Designing a nanobody against a bacterial lysozyme inhibitor

The surface covered by the binder was a stretch of strands and their neighboring loops, with hydrophobic side chains set among small polar and acidic ones. It belonged to the membrane-bound lysozyme inhibitor of c-type lysozyme from Pseudomonadota, and the binder was a nanobody (VHH). Every structure and outcome here was computed, and none was measured in an experiment.

Target sequence: MRQMRQSRARSEGGAALLWALTLVTAGPSVAAAPWPFEGVWDCEVGTFTFTGSDYDSGEAPMPIVDIAPEGDTFTLTFEDDYQLSLAMNPDGTMTWFSPVSGDSFLCRRTP

Starting nanobody: EVQLVESGGGLVQAGGSLRLSCVASGIELLGKLNAWYRQPPGNERDWVATIIHGITFYADSVKGRFTVSRDNAKNTLYLQMNSLEPEDTATYYCWDEYNKIWGQGTLVTVSS

In silico complex, binder last:
């Protein structure tokens, strides 16, 4: 699920423009809540950035092609079928885990 | 004091089974990430199995033979090892990612 920009509806039906503005007065756009793992994280070995569509470990963004939630754990799949498991911990940290190598890092969200 | 203590290692014949335990003290195993690693004699430490939030993962070399589990009431991580092979000979270590703590290890020797 991604954060979405507000879109303004243009009224249809000729002169019925007035009530289209209920959405003109709409507050901030109704965006889907970002995934819990989105953000910039200090993951021991570097800074890792996750958005709803990309993972960047400091080289270049890697597109995320699938997100499979299971409780507080999220399996991300990338274009090469590479996978990461991200587990959100109760104290606000996140565990980064590679099911391929078994490597893991404890990540702390940066301000 | 915070520590992880492994037990259950020993000498076993190929094809046999062994169950390792890792008891945590001074911390609660929170169901985040706990893992087993092993270090064969003269070699680097290798990943064996991980449990994270109730989901388990295994290295290819042990998949189907080893099972990791955790008993929250006993604050204990387990590794059930079946169909043991001589290549499984190693010192086995328990790992808690959240607190960054290793156990001291328990030796498993698998004889042919």
């Amino acid at each position: 699920m991604r954060q979405m920009r507000q879109s303004r509806a243009r009224s249809e039906g000729g002169a019925a423009l007035l009530w289209a503005l209920t959405l003109v007065t709409a507050g901030p756009s109704v965006a889907a809540a970002p995934w819990p793992f989105e953000g910039v994280w200090d993951c021991e070995v570097g800074t890792f950035t996750f958005t709803g569509s990309d993972y960047d470990s400091g080289e270049a963004p890697m597109p995320i092609v699938d997100i499979a939630p299971e409780g507080d754990t999220f399996t991300l799949t990338f274009e090469d079928d590479y996978q990461l498991s991200l587990a959100m911990n109760p104290d606000g940290t996140m565990t980064w885990f590679s099911p391929v190598s078994g490597d893991s890092f404890l990540c702390r969200r940066t301000p | 004091e915070v520590q992880l203590v492994e037990s259950g290692g020993g000498l076993v014949q190929a094809g046999g089974s062994l169950r390792l335990s890792c008891v945590a003290s001074g911390i609660e195993l929170l169901g985040k990430l706990n893992a087993w690693y092993r270090q064969p004699p003269g070699n680097e430490r290798d990943w064996v199995a991980t449990i994270i939030h109730g989901i388990t993962f295994y290295a290819d070399s042990v998949k189907g033979r080893f099972t990791v589990s955790r008993d929250n009431a006993k604050n204990t991580l387990y590794l059930q090892m079946n169909s043991l092979e001589p290549e499984d000979t190693a010192t086995y270590y328990c790992w808690d990612e959240y607190n960054k703590i290793w156990g001291q290890g328990t030796l498993v020797t698998v004889s042919s």

Residues are numbered sequentially along each chain, not by an antibody scheme. Each candidate was made from the running best and compared with it, and all swaps were in the binder.

Candidate 1. Tyrosine in place of Ile55, together with asparagine in place of Glu97, was predicted to make the binder stick less tightly. Ile55, in CDR2, had rested on the target's Glu70 and Thr73. Glu97, in CDR3, had hydrogen-bonded to the target's Ser104 and the backbone of Leu106, while lying near the like charge of Glu44. The candidate could not be placed reliably on the target, and neither swap could be blamed alone.

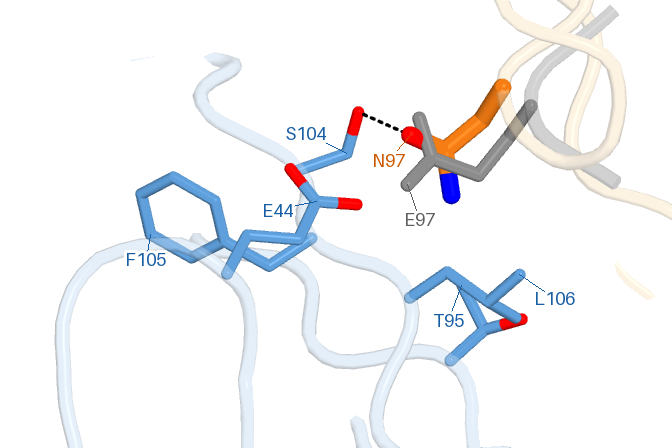
Asparagine in place of Glu97 near target Glu44, Ser104, Phe105 and Leu106, with the old side chain gray, the new one orange and target residues blue. Only one of the repeated predictions is pictured each time, with dashes for its possible hydrogen bonds; the text goes by what most predictions agree on, which may be fewer bonds.

Candidate 2. With glutamate in place of Leu33, the binder was expected to grip far less tightly. This CDR1 leucine had lain against the target's Thr95 and Phe97, and without it no dependable binding arrangement emerged. A charge was probably costly to bury on that largely nonpolar patch.

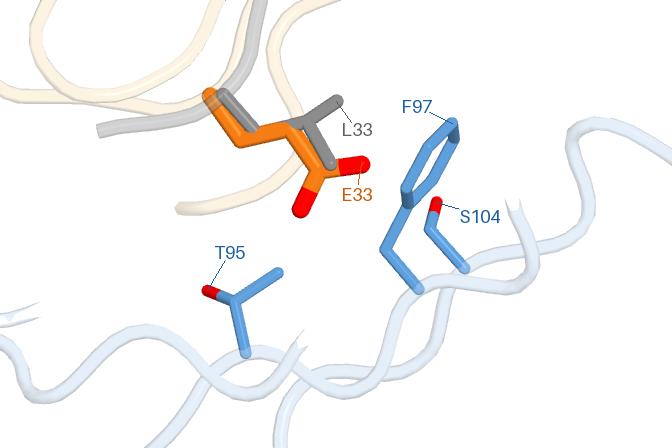
Glutamate in place of Leu33, laid onto the earlier design's pose, near target Thr95, Phe97 and Ser104.

Candidate 3. For serine in place of Gly31 with tyrosine in place of Phe57, the predicted effect on binding was favorable. Position 31, in CDR1, made no lasting contact before or after. At position 57, in CDR2, the ring stayed on the target's Phe97 and Pro99, and the added hydroxyl hydrogen-bonded to Ser85. That bond was a plausible source of the gain, though this pair alone could not show it. Both swaps entered the running best.

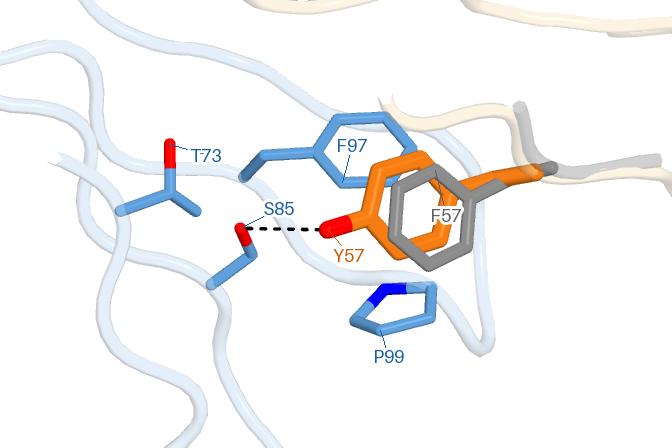
Tyrosine in place of Phe57 near target Ser85, Phe97 and Pro99.

Candidate 4. Put simply, phenylalanine in place of Leu33 made the modelled binder stick far less tightly. Leucine's contacts with the target's Thr95 and Phe97 gave way to an uncertain placement of the whole binder. Hydrophobicity alone evidently did not suffice, perhaps because the rigid ring was too bulky for the space.

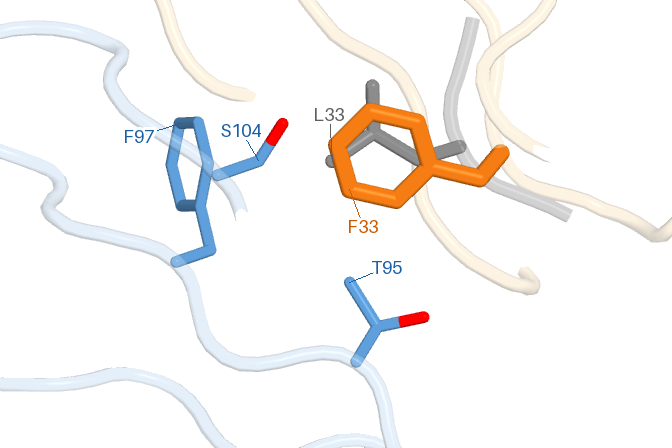
Phenylalanine in place of Leu33 near target Thr95, Phe97 and Ser104.

Candidate 5. The form with leucine in place of Ile55 was predicted to grip about as tightly as before. Both isomers rested on the target's Glu70 and Thr73, so the branching of the side chain seemed to matter little. The running best kept isoleucine.

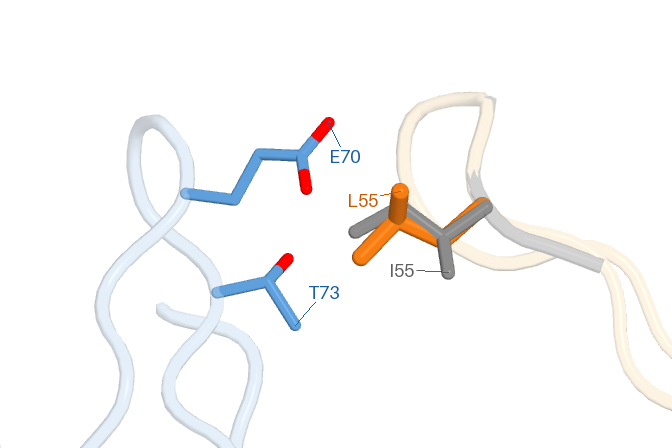
Leucine in place of Ile55 near target Glu70 and Thr73.

Candidate 6. Lysine in place of the binder's Glu97 had a favorable effect on computed binding. Glutamate had sat close to the target's negative Glu44, whereas lysine formed a salt bridge with it, hydrogen-bonded to the backbone of Ser104 and packed against Ser104 and Phe105. Glutamate's bond to the target's Leu106 backbone disappeared. The binder's Lys100 also lost its own bridge to Glu44, and Leu33 lost contact with the target's Phe97. Turning repulsion into attraction apparently outweighed these losses, and Lys97 was carried forward.

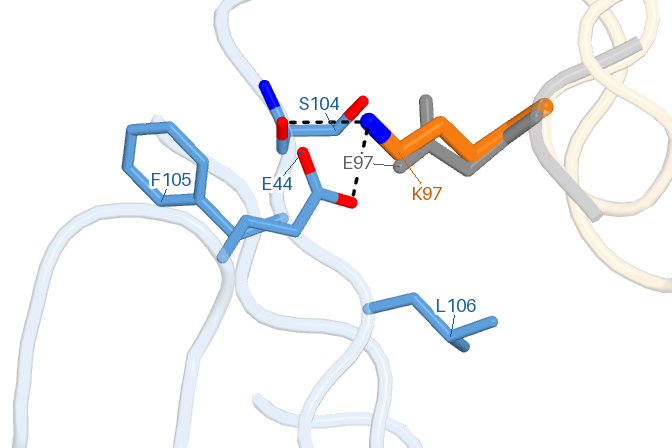
Lysine in place of Glu97 near target Glu44, Ser104, Phe105 and Leu106.

Candidate 7. Phenylalanine in place of Ile55, combined with tryptophan in place of Tyr57, was predicted to make the binder stick much less tightly. Phe55 still met the target's Glu70 and Thr73, and Trp57 still covered Ser85, Phe97 and Pro99, but the hydrogen bond to Ser85 was gone. That loss or the extra bulk could have been responsible, and the two swaps were not separated.

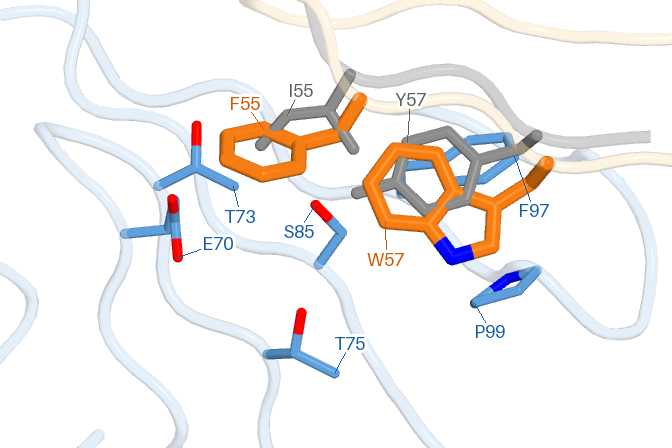
Tryptophan in place of Tyr57 and phenylalanine in place of Ile55 near target Glu70, Thr73, Ser85, Phe97 and Pro99.

Candidate 8. With asparagine in place of His53, the modelled binder gripped less tightly. In CDR2, histidine had packed against the target's Ala87 and Asn89 and hydrogen-bonded to the latter. Asparagine touched and bonded to Thr73 instead, which seemed a poor exchange for the ring's contacts. His53 stayed.

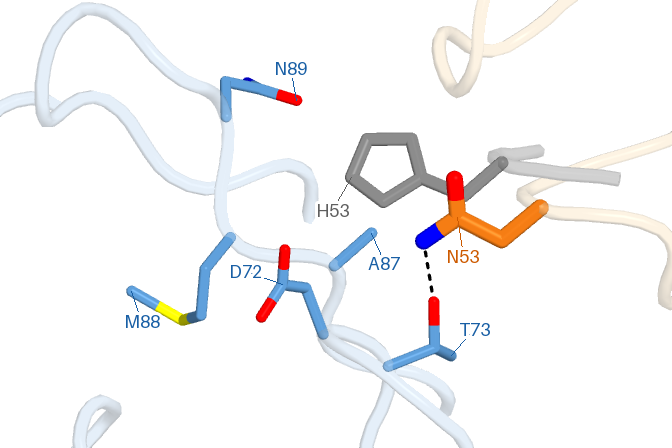
Asparagine in place of His53 near target Thr73, Ala87 and Asn89.

Candidate 9. The predicted effect of glycine in place of Leu33 was strongly unfavorable. Leucine had been resting on the target's Thr95, and glycine, with no side chain, held no stable contact. Taken with the glutamate and phenylalanine results, this suggested a need for a nonpolar side chain of about leucine's size.

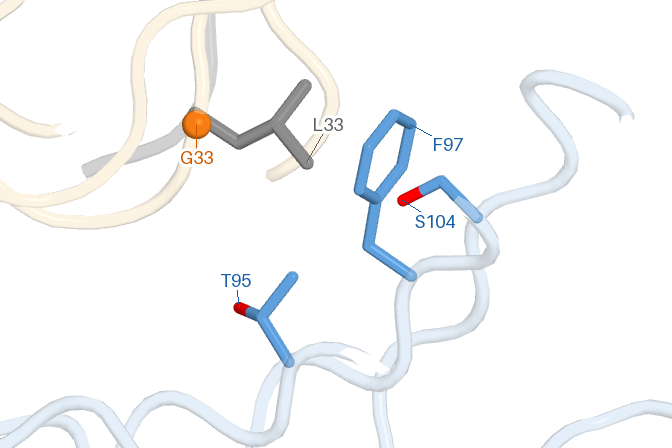
Glycine in place of Leu33 near target Thr95, Phe97 and Ser104.

Candidate 10. Put simply, phenylalanine in place of Tyr57 made the binder stick far less tightly in the prediction. The ring still lay on the target's Ser85 and Phe97, but the hydrogen bond to Ser85 and the contact with Pro99 were lost. Because only the hydroxyl had been removed, this candidate isolated its value and supported a role for tyrosine in candidate 3.

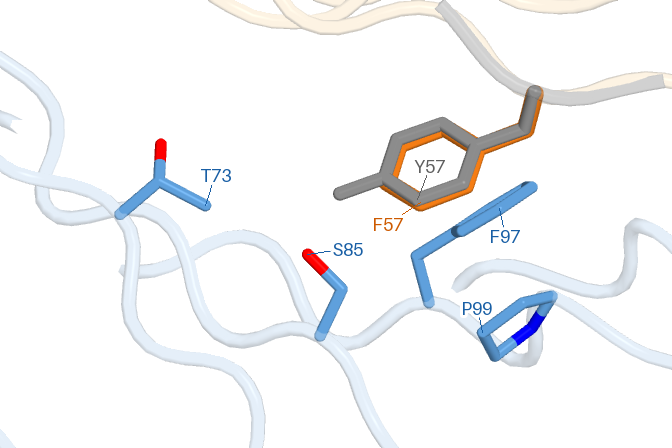
Phenylalanine in place of Tyr57 near target Ser85, Phe97 and Pro99.

Candidate 11. The form with serine in place of Tyr57 was expected to grip far less tightly. No trustworthy arrangement of the complex was found. Serine offered a hydroxyl, but presumably lacked both the reach to the target's Ser85 and a ring to cover Phe97 and Pro99.

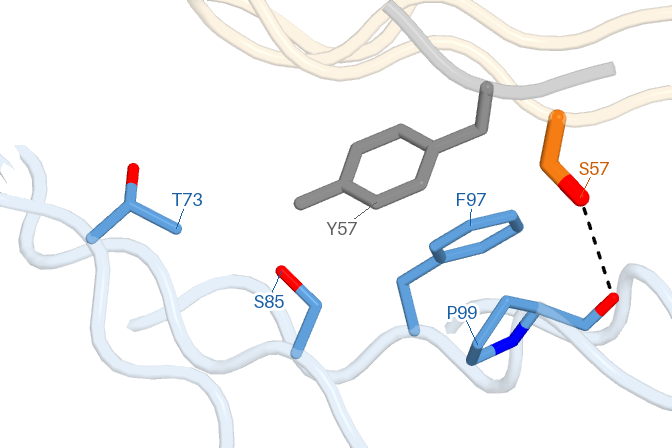
Serine in place of Tyr57 near target Ser85, Phe97 and Pro99.

Candidate 12. Alanine in place of Thr50 had an unfavorable effect on predicted binding. Either residue at this CDR2 position touched the target's Phe97, and the binder's Leu33 even regained contact with that ring. The contacts therefore did not explain the decline, although threonine may have filled the space better. Thr50 was retained.

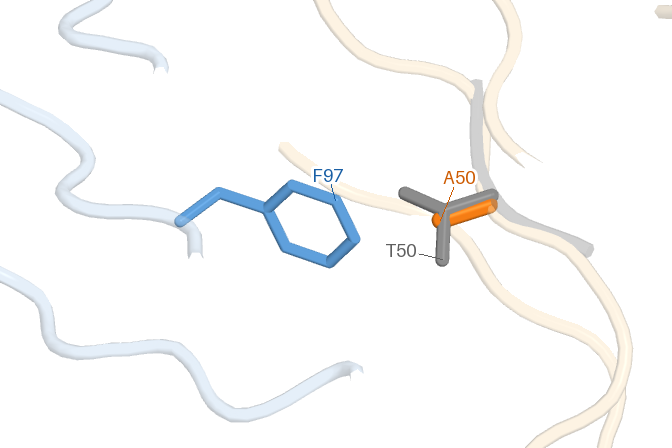
Alanine in place of Thr50 beside target Phe97.

Candidate 13. Histidine in place of Tyr57 was computed to make the binder stick much less tightly. Tyrosine had engaged the target's Ser85, Phe97 and Pro99, while this candidate's position on the target was left in doubt. Histidine is aromatic and can hydrogen-bond, but its smaller, more polar ring probably could not match tyrosine's reach and packing.

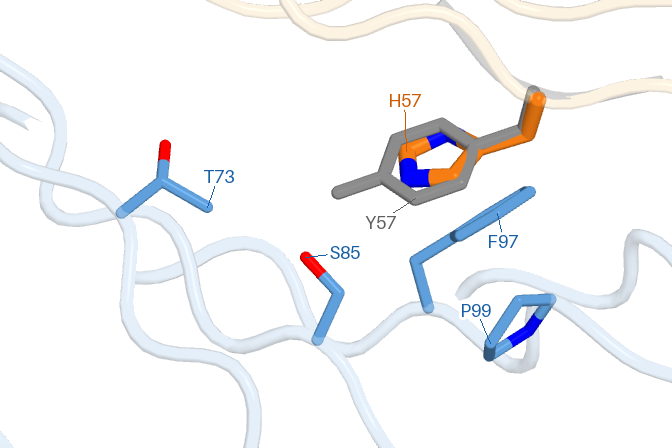
Histidine in place of Tyr57, laid onto the earlier design's pose, near target Ser85, Phe97 and Pro99.

Candidate 14. With glycine in place of His53, the binder's predicted grip was weaker. The contacts with the target's Ala87 and Asn89 vanished, and glycine only grazed Thr73. Elsewhere the binder's Ile52 picked up Ser85 and Ala87, and Leu33 picked up Phe97, while Trp47 left Pro99 and Ile55 left Glu70. This resettling apparently did not make up for the missing histidine.

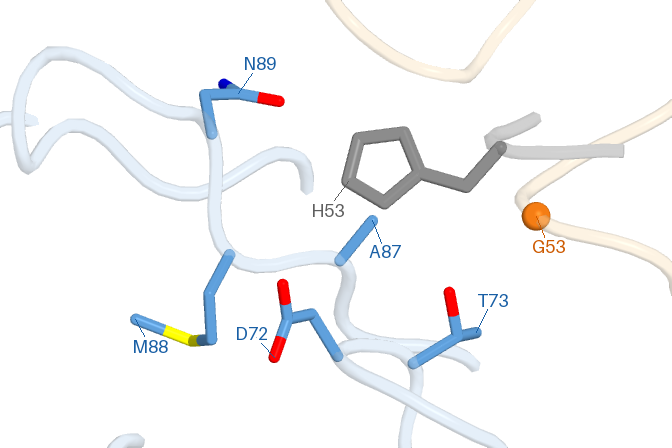
Glycine in place of His53 near target Thr73, Ala87 and Asn89.

Candidate 15. For glutamine in place of Tyr98, the computed effect on binding was favorable. This CDR3 tyrosine had packed against the target's Leu106, which glutamine merely brushed, while the binder's Lys32 in CDR1 gained contact with Leu106. The benefit may have been indirect, with the slimmer side chain leaving room for the lysine. Gln98 joined the running best.

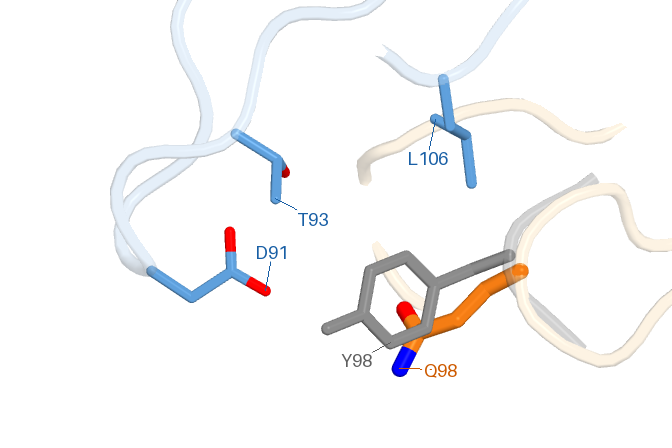
Glutamine in place of Tyr98 near target Asp91, Thr93 and Leu106.

Candidate 16. Put simply, serine in place of Gly54 left the modelled binder sticking about as tightly as before. Neither residue at this CDR2 position kept in contact with the target, so the small addition seemed to be tolerated without contributing. Glycine remained.

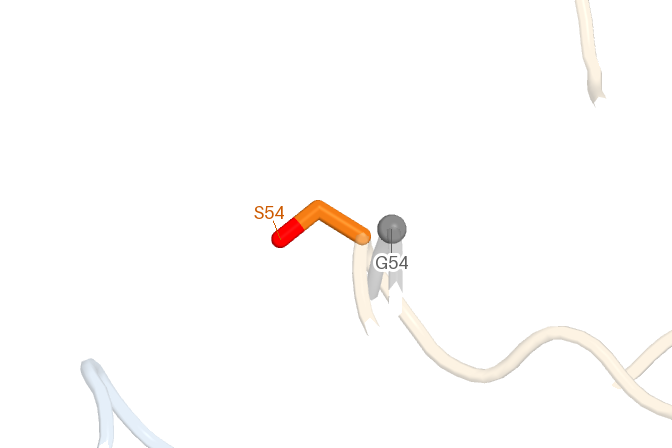
Serine in place of Gly54, with no target residue close enough to be drawn.

Candidate 17. The form with serine in place of His53 was predicted to grip far less tightly. Serine hydrogen-bonded to the target's Thr73 and gave up Ala87 and Asn89. The binder's Lys32 also lost its salt bridge to Asp91 and its packing on Asn89 and Leu106, although Gln98 gained a hydrogen bond to Asp91. These wider losses may explain the size of the drop. The running best kept His53.

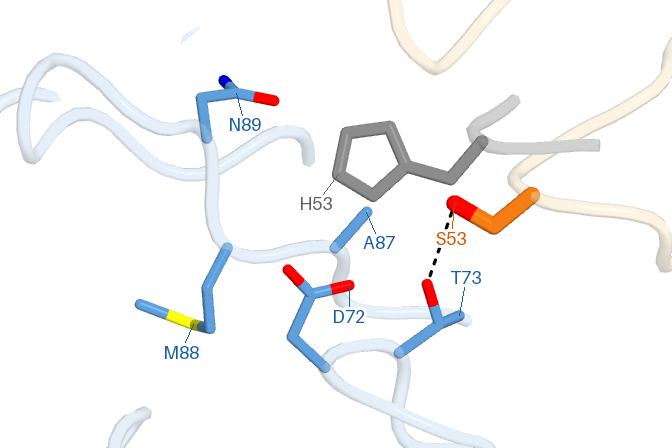
Serine in place of His53 near target Thr73, Ala87 and Asn89.

The best design overall was candidate 15, carrying Ser31, Tyr57, Lys97 and Gln98. It was predicted to bind far better than the starting nanobody, with a confidently modelled interface.

Final sequence: EVQLVESGGGLVQAGGSLRLSCVASGIELLSKLNAWYRQPPGNERDWVATIIHGITYYADSVKGRFTVSRDNAKNTLYLQMNSLEPEDTATYYCWDKQNKIWGQGTLVTVSS

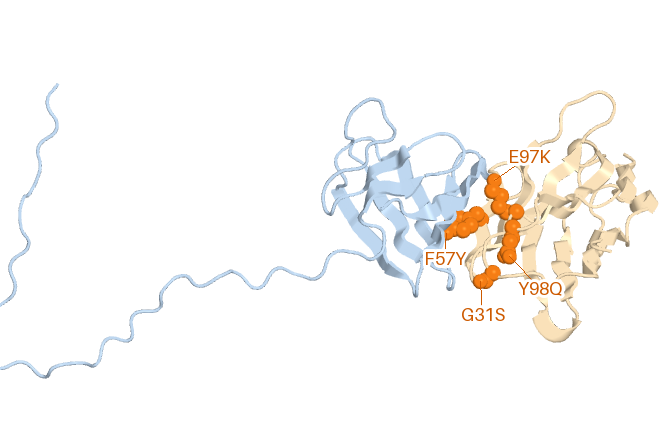
The whole final complex, with the target pale blue, the binder pale orange and the side chains that differ from the start as orange spheres.

Against this target, the predictions favored closely fitted packing around its Phe97, supplied by the binder's Leu33, Thr50, Ile52, Tyr57 and framework Trp47. Position 33 preferred a medium aliphatic side chain, and position 57 needed tyrosine's ring together with its hydroxyl for the target's Ser85. Histidine at 53 suited the target's Ala87 and Asn89, while position 55 accepted isoleucine or leucine. Positive charge complemented the acidic residues, with the binder's Lys97 facing Glu44 and its Lys32, never itself swapped, facing Asp91. Glutamine was preferred to tyrosine at 98. The predictions argued against an acid near the target's Glu44, a charge, ring or gap at binder position 33, smaller residues at 50 or 53, and every tested replacement for Tyr57.